The target is an HTH hxlR-type domain-containing protein from Bacteroidota.

Target sequence: MTERKTSSTNYRNQSFLEEKCSLNELLDLVSKRWFSDVLFCIQEGNNRFKLIKDDLKYISDTILSDRLKLLERYGLITRTDFDEIPPKVEYSLTDKGEELSGLLGQMCDFSDTLMAKIDTRAKAAALNT

Starting binder sequence: SEAEERARVAALKVKLFGTVKRRYARAAGPGEDPEKVAEEVVRKTFERLKDMYPELSEEQLEELYEFIKEVAEALAAQ

Here is the predicted structure of the unmutated complex.
């Protein structure tokens, strides 16, 4: 009886381990909608709010602003305010931002290879029907 | 140094490969002429490259332009 009660705390231990895993935190971050798209846009030279907005059709101003703040908070971009009239603000990747964009690009390449194999098997299955 | 310049160009090519792929994918689709899409991707990518890296020499710019063009044309030919 008491042993069952002791072992029933396993879900709390599992939750504790999830909170300590930095990989899970990173995956949660990069999986946010528009996150990698905004990072890639800046890497590609779209260094102002309007340029990013025009490149990422359908992103809302609120979401774009939130993603830029998030990227800055994690030290992945720098925001430069030139204190001009009209206002001029530019975004650029930090060294960590360049590193992360490179890793995400590799994941894109890997994903393309993986999905091509799945596509071939799906195509073969369809032909058998 | 020459070795550092070669490494910088190689690193730029890695980034440009991903950039050209993403720009092409965003512009391509049914009803779009692949060769026209490739031409626009080359133009936009090279324009941004010059803006981002004003320190690149004419020789480096020529090499990167040819690389951008090769990637875009390969995508259009698929």
């Amino acid at each position: 009886m008491t042993e069952r009660k002791t072992s029933s705390t396993n879900y709390r231990n599992q939750s504790f381990l999830e909170e300590k895993c930095s990989l899970n935190e990173l995956l949660d971050l990069v999986s946010k909608r528009w996150f990698s798209d905004v990072l890639f846009c800046i890497q590609e030279g779209n260094n102002r709010f309007k340029l990013i907005k025009d490149d990422l059709k359908y992103i809302s101003d609120t979401i774009l602003s939130d993603r830029l703040k998030l990227l800055e908070r994690y030290g992945l971009i720098t925001r430069t305010d030139f204190d001009e009239i009209p206002p001029k603000v530019e975004y650029s990747l930090t060294d960590k931002g360049e590193e992360l964009s490179g890793l995400l690009g590799q994941m894109c390449d890997f994903s393309d290879t993986l999905m091509a194999k799945i596509d071939t098997r799906a195509k073969a299955a369809a032909l058998n029907t | 140094s020459e070795a550092e310049e070669r490494a910088r160009v190689a690193a730029l090519k890695v980034k440009l490969f991903g950039t050209v792929k993403r720009r092409y994918a965003r512009a391509a689709g049914p009803g779009e002429d692949p060769e026209k899409v490739a031409e626009e991707v080359v133009r936009k990518t090279f324009e941004r490259l010059k803006d981002m890296y004003p320190e690149l020499s004419e020789e480096q710019l020529e090499e990167l332009y040819e690389f951008i063009k090769e990637v875009a044309e390969a995508l259009a030919a698929q």

All structures and binding effects described here are computational predictions, not experimental measurements.

## Design 1: Arg48Glu

The binder's Arg48Glu variant is predicted to perform worse against the target than the parent sequence. In the parent, Arg48 on helix 2 grazes target Glu44, Gly45, Asn46 and Leu51. A glutamate here may be repelled by target Glu44, although the variant cannot be placed reliably on the target. Arginine stays.

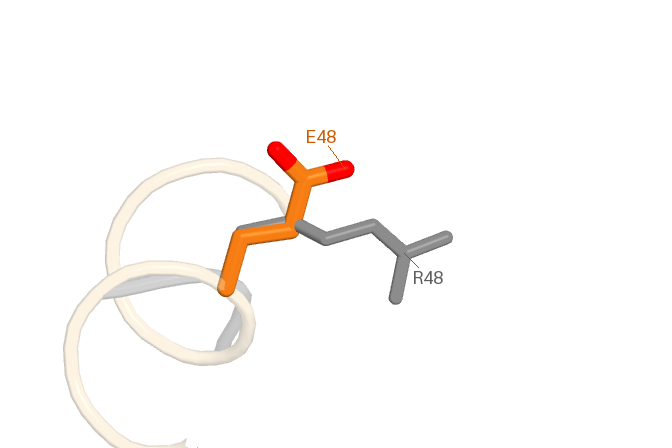
Arg48Glu, with the old binder overlaid on the new pose, the old side chain gray and the new one orange; target residues, blue in other close-ups, are too distant to draw. Throughout, dashed lines are the polar contacts of just the one model drawn; the discussion ignores those that don't recur across predictions.

## Design 2: Pro30Phe

Pro30Phe makes no appreciable difference to predicted complex formation. Binder Pro30, on helix 1, has no lasting target contact, and the variant's pose is too uncertain to show whether phenylalanine finds one. The parent sequence is unchanged.

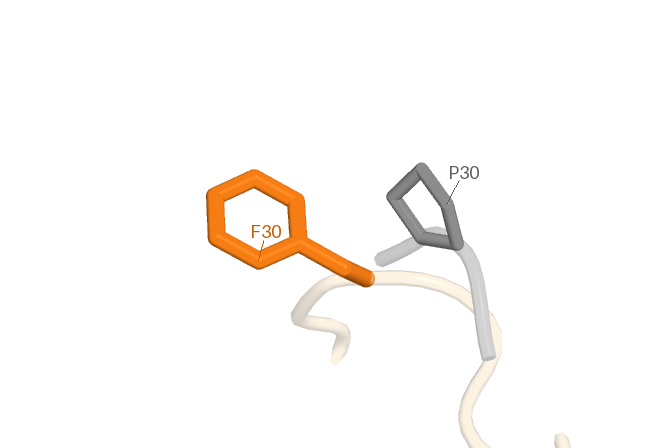
Pro30Phe, with the old binder overlaid on the new pose and no target residue nearby.

## Design 3: Arg26Gln and Arg48Lys

Arg26Gln and Arg48Lys render the binder less sticky toward the target in the prediction. Binder Arg26, on helix 1, forms salt bridges with target Glu44 and Asp55 that neutral glutamine cannot reproduce, whereas lysine preserves the charge at position 48. The lost bridges are the likelier cause, but the substitutions are not separated and the new pose is uncertain. Neither is kept.

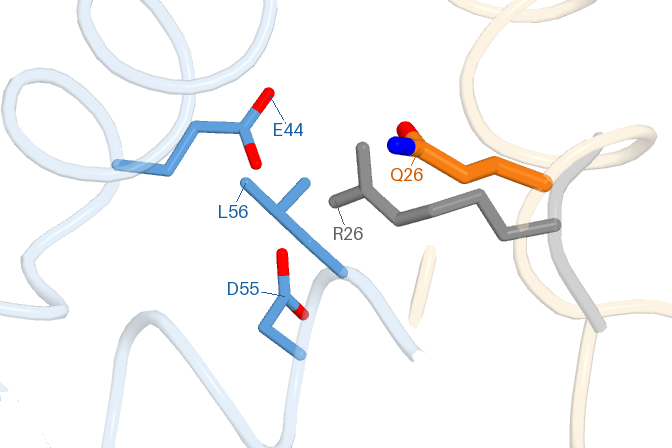
Arg26Gln with target Glu44, Asp55 and Leu56.

## Design 4: Asp51Glu

With Asp51Glu in place, predicted binding is about the same as for the parent sequence. This helix 2 side chain gains a methylene group and keeps its charge, and neither version holds a target contact. Aspartate remains.

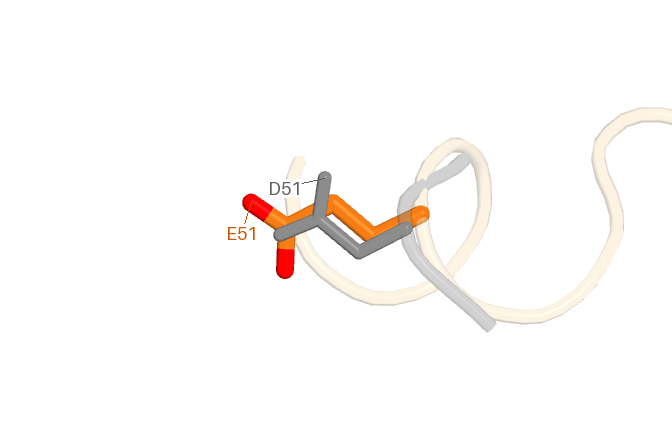
Asp51Glu, with no target residue close enough to draw.

## Design 5: Arg22Trp, Arg48Ser and Met52Arg

The binder is changed by Arg22Trp, Arg48Ser and Met52Arg, and computed binding is impaired. Binder Arg22 rests against target Phe40, hydrogen-bonds to target Gln43 and pairs with target Glu44, a combination that uncharged tryptophan cannot supply. The other substitutions alter the helix 2 surface facing target Glu44 and Gly45. No dependable pose emerges to apportion the loss, and all three are dropped.

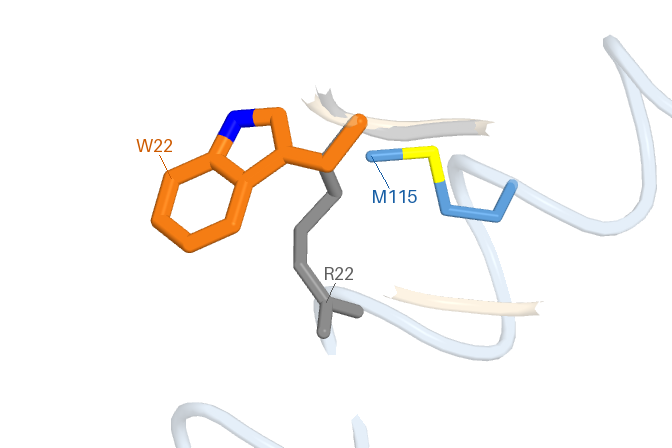
Arg22Trp with target Met115, the old binder overlaid on the new pose.

## Design 6: Pro30Phe and Gln60Leu

Pro30Phe with Gln60Leu gives a binder expected to be about as tight as the parent sequence. Neither Pro30 nor Gln60, on the binder's helix 3, engages the target steadily, and the placement of their replacements is unresolved. The parent is retained.

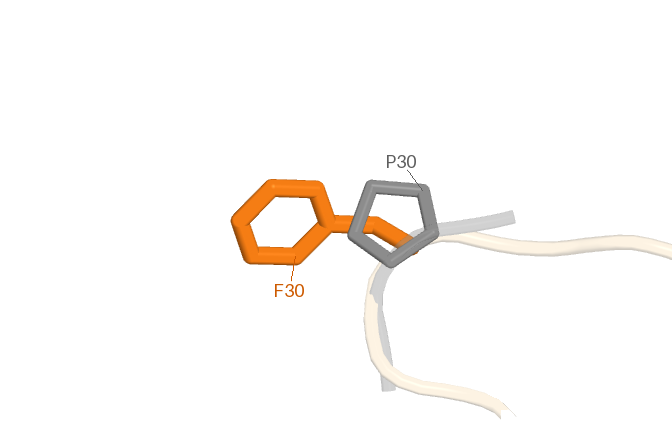
Pro30Phe, with the old binder superimposed on the new pose and no target residue in range.

## Design 7: Thr19Tyr and Met52Lys

The variant carrying Thr19Tyr and Met52Lys is predicted to perform worse than the parent sequence. Binder Thr19 and Met52 both lie against target Glu44, and the methionine also covers target Gly45. A bulky ring or a charged amine may fit this patch poorly, although the variant has no reliable pose to confirm it. Both are discarded.

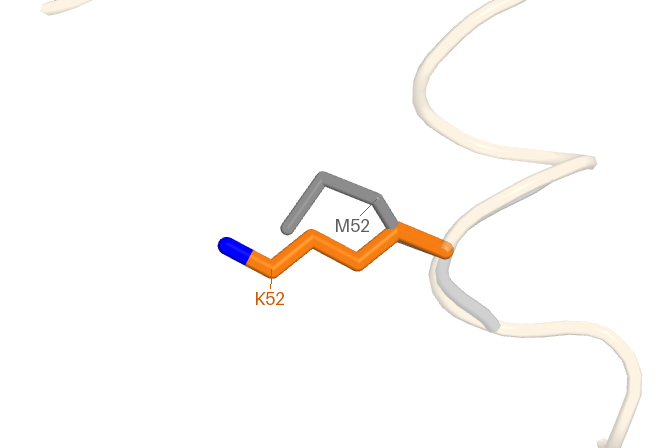
Met52Lys, with the old binder overlaid on the new pose and no target residue nearby.

## Design 8: Thr19Arg, Lys21His and Lys44Glu

Thr19Arg, Lys21His and Lys44Glu bring a predicted loss in complex formation. In the parent, Lys21 pairs with target Asp109 and Asp112, and Lys44 with target Asp55. Mostly neutral histidine and negative glutamate probably forfeit these attractions, and arginine at position 19 does not rescue the combination. The new binding geometry is uncertain, and the parent stands.

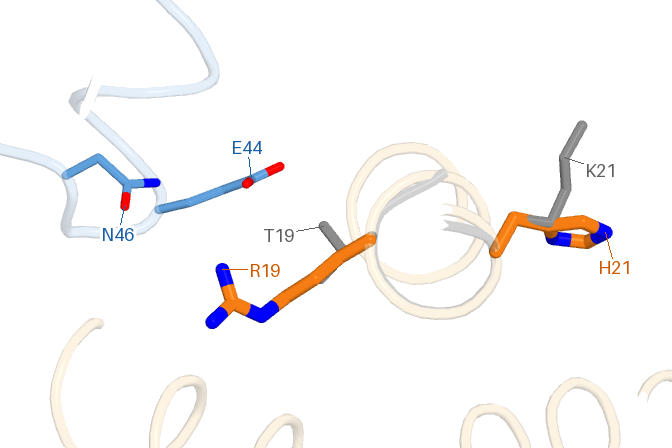
Thr19Arg and Lys21His with target Glu44 and Asn46, the old binder overlaid on the new pose.

## Design 9: Lys15Asn, Thr19Asn and Arg22Lys

Lys15Asn, Thr19Asn and Arg22Lys make the modelled binder less sticky toward the target. Binder position 15 loses the charge that pairs with target Glu98, and position 19 changes shape beside target Glu44. Lysine keeps the charge at position 22 but lacks arginine's flat guanidinium group, which may suit target Phe40 and Gln43. Without a trustworthy pose the cause remains open, and none is kept.

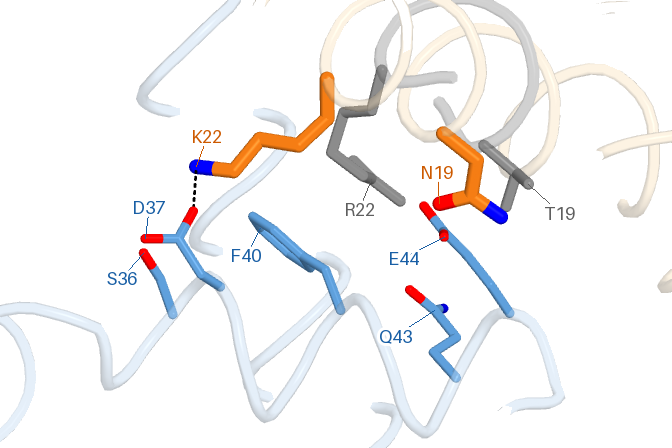
Arg22Lys and Thr19Asn with target Ser36, Asp37, Phe40, Gln43 and Glu44.

## Design 10: Lys15Tyr and Arg22Glu

With Lys15Tyr and Arg22Glu in place, predicted binding is weaker than for the parent sequence. Helix 1 gives up positive partners for target Glu98 and Glu44, and the new glutamate may repel the latter. This is an inference from the parent, since the variant's pose is unsettled. Both are rejected.

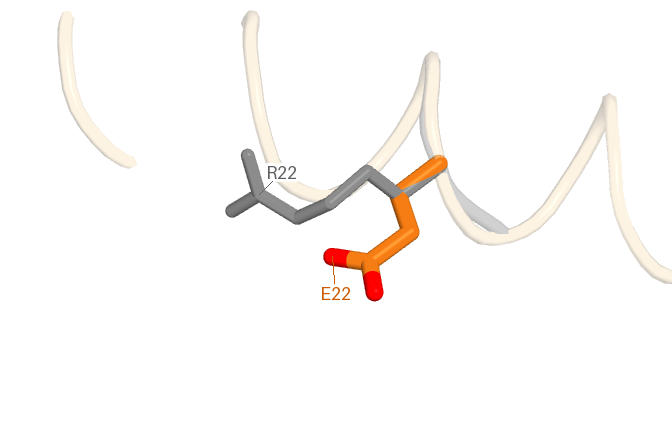
Arg22Glu, with the old binder overlaid on the new pose and no target residue in range.

## Design 11: Thr19Asn, Arg23Lys and Pro30Phe

The binder is changed by Thr19Asn, Arg23Lys and Pro30Phe, and computed binding is enhanced. Binder Arg23 only brushes target Glu44 and Asn46, whereas Lys23 forms salt bridges with target Glu44 and Asp55. Binder Phe30 now lies against target Lys57 and Tyr58, Asn19 preserves the contact with target Glu44, and binder Arg48 settles against target Asn46.

Pro30Phe alone makes no difference in design 2, so any benefit from its ring appears to depend on the accompanying substitutions. All three enter the parent sequence.

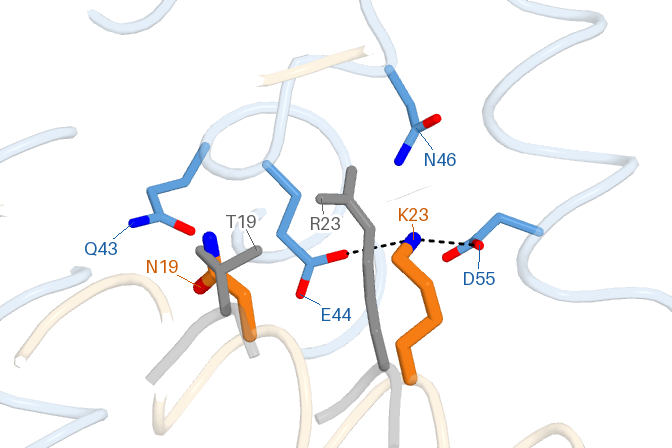
Arg23Lys and Thr19Asn with target Gln43, Glu44, Asn46 and Asp55.

## Design 12: Asn19Ile

Asn19Ile gives a binder expected to be looser than the new parent sequence. Both threonine and asparagine at binder position 19 sit against target Glu44, whereas the isoleucine variant has no dependable pose. A small polar side chain probably suits the neighbouring carboxylate better than a hydrocarbon does. Asparagine stays.

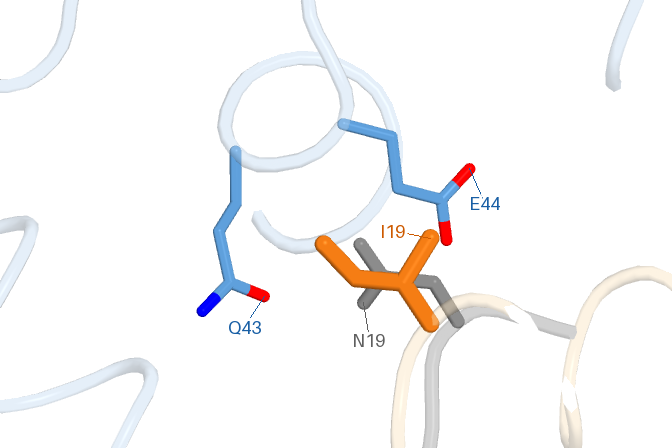
Asn19Ile with target Gln43 and Glu44.

## Design 13: Gly29Arg

The Gly29Arg variant is predicted to perform better than the parent sequence. Glycine, late in helix 1, makes no steady target contact, but arginine reaches target Asp37, and this salt bridge plausibly explains the gain. Binder Arg26 also meets that aspartate, Asn19 hydrogen-bonds to target Gln43, and Lys44 pairs with target Asp55, although Arg22 loses its bridge to target Glu44. The substitution is carried forward.

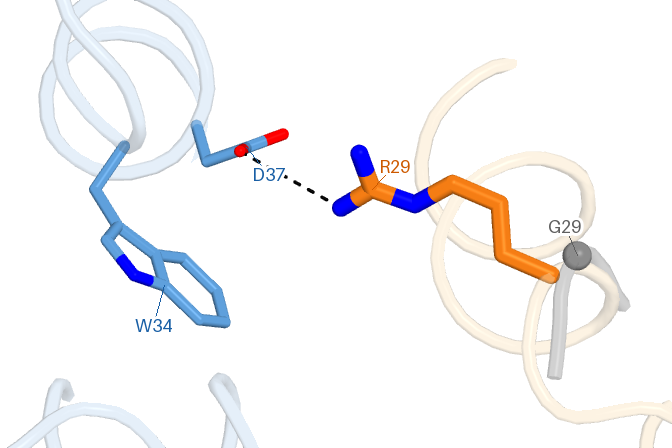
Gly29Arg with target Trp34 and Asp37, the old binder overlaid on the new pose.

## Design 14: Glu32Trp and Met52Lys

Glu32Trp and Met52Lys bring a large predicted loss in complex formation. Glu32, in a binder loop, forms a salt bridge with target Lys57, which tryptophan merely leans against. Binder position 52 trades contact with target Gly45 for a hydrogen bond to the backbone of target Gln43.

Although binder Lys15 gains a bridge to target Glu98, Arg26 and Arg29 lose their contacts with target Asp37, and Lys44 its bridge to target Asp55. The disturbance thus seems to spread across the interface. Neither substitution is kept.

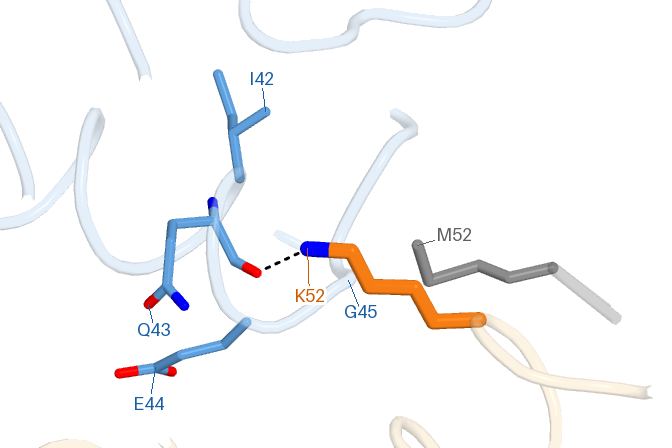
Met52Lys with target Ile42, Gln43, Glu44 and Gly45.

## Design 15: Val20Leu and Asp51Glu

Val20Leu and Asp51Glu render the modelled binder stickier toward the target. Neither position touches the target steadily before or after, so direct contacts do not explain the result. Elsewhere, binder Phe30 gains packing against target Trp34, Leu56 and Lys57, while Arg26 ceases to rest on target Asp37. A small shift in how the helices sit may be responsible. Both substitutions join the parent sequence.

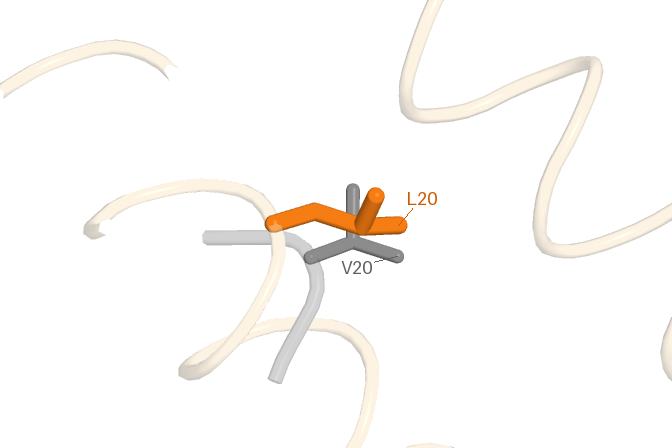
Val20Leu, with no target residue close enough to draw.

## Design 16: Arg29Tyr and Phe30Pro

With Arg29Tyr and Phe30Pro in place, predicted binding is far weaker than for the parent sequence. Binder position 29 loses its salt bridge to target Asp37, and proline abandons the phenylalanine's contacts with target Trp34, Leu56, Lys57 and Tyr58. Tyrosine takes up the last two, but moving the ring is apparently a poor exchange. Binder Glu32 also loses its hold on target Lys57. Both are discarded.

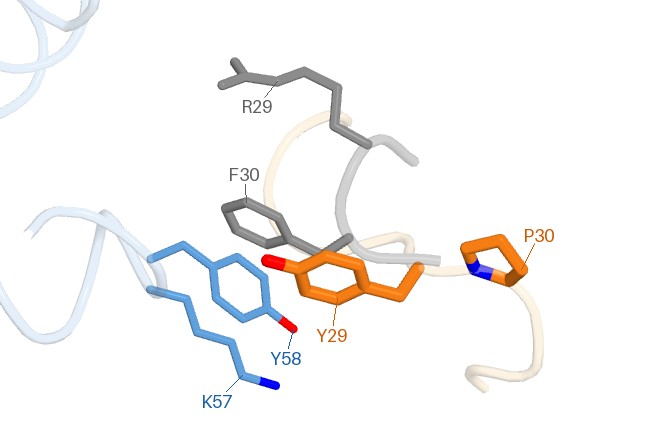
Phe30Pro and Arg29Tyr with target Lys57 and Tyr58.

## Design 17: Lys15His and Arg29Leu

The binder is changed by Lys15His and Arg29Leu, and computed binding is impaired. Histidine only skims target Gln43, where lysine lies closely, and leucine cannot pair with target Asp37. Binder Arg26 also loses its bridge to target Glu44, and Phe30 its packing against target Leu56 and Lys57. New contacts from binder Glu32 to target Tyr58 and from binder Glu40 to target Lys57 evidently do not compensate. The parent is retained.

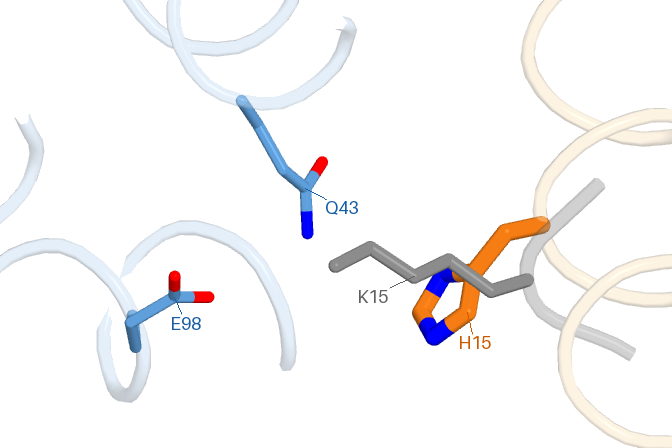
Lys15His with target Gln43 and Glu98.

## Design 18: Gly18Lys and Glu47Asp

Gly18Lys with Glu47Asp gives a binder expected to be tighter than the parent sequence. Lys18 extends from a previously unengaged helix 1 position to pair with target Asp109, which binder Lys21 releases. Binder Arg22 replaces Arg26 in bridging target Glu44, Glu32 gains packing and a hydrogen bond with target Tyr58, and Lys15 no longer rests on target Gln43.

Binder position 47 has no steady contact in either form, making lysine the likelier contributor, though it is not tested alone. Both substitutions are kept.

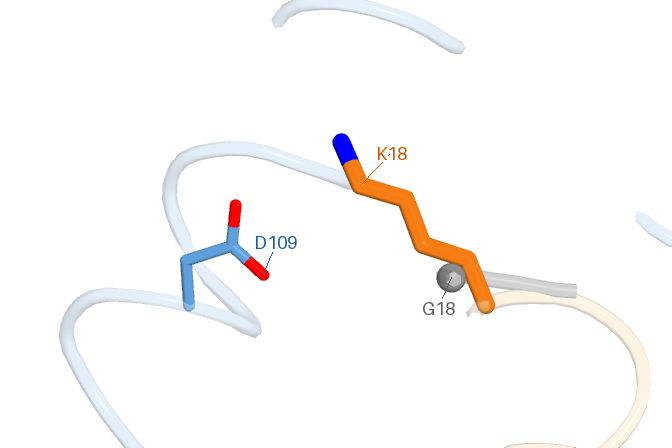
Gly18Lys with target Asp109.

## The final binder

Design 18 is the best overall and is predicted to bind far better than the starting sequence, with a confidently modelled interface. It carries Gly18Lys, Thr19Asn, Val20Leu, Arg23Lys, Gly29Arg, Pro30Phe, Glu47Asp and Asp51Glu.

Final binder sequence: SEAEERARVAALKVKLFKNLKRKYARAARFGEDPEKVAEEVVRKTFDRLKEMYPELSEEQLEELYEFIKEVAEALAAQ

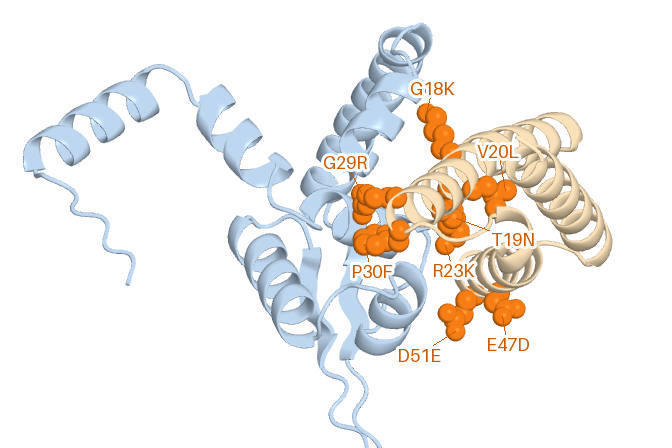
The final complex, with the target pale blue, the binder pale orange and side chains that differ from the start as orange spheres.

The predictions favor a positively charged face on binder helix 1, matched to the target's acidic residues. Lys18 and Lys21 meet target Asp109 and Asp112, respectively, while Arg22, Lys23, Arg26 and Arg29 share target Glu44, Asp55 and Asp37. On the same helix, the predictions favor a small polar residue at position 19 and an aromatic ring at position 30, seated against target Trp34 and Tyr58.

Negative charge is suited to places where the target is basic: binder Glu32 and Glu40 pair with target Lys57, and binder Glu51 with target Arg48. On helix 2, Lys44 hydrogen-bonds to the backbone of target Asp54, while the binder's own Arg48 and Met52 provide long side chains that lie around target Gly45.

The predictions disfavor glutamate at binder position 48 and isoleucine at position 19, each tested alone. Combined substitutions also argue, less specifically, against removing the positive charges along the binding face, placing a positive charge at position 52, or giving up binder Phe30 or Glu32.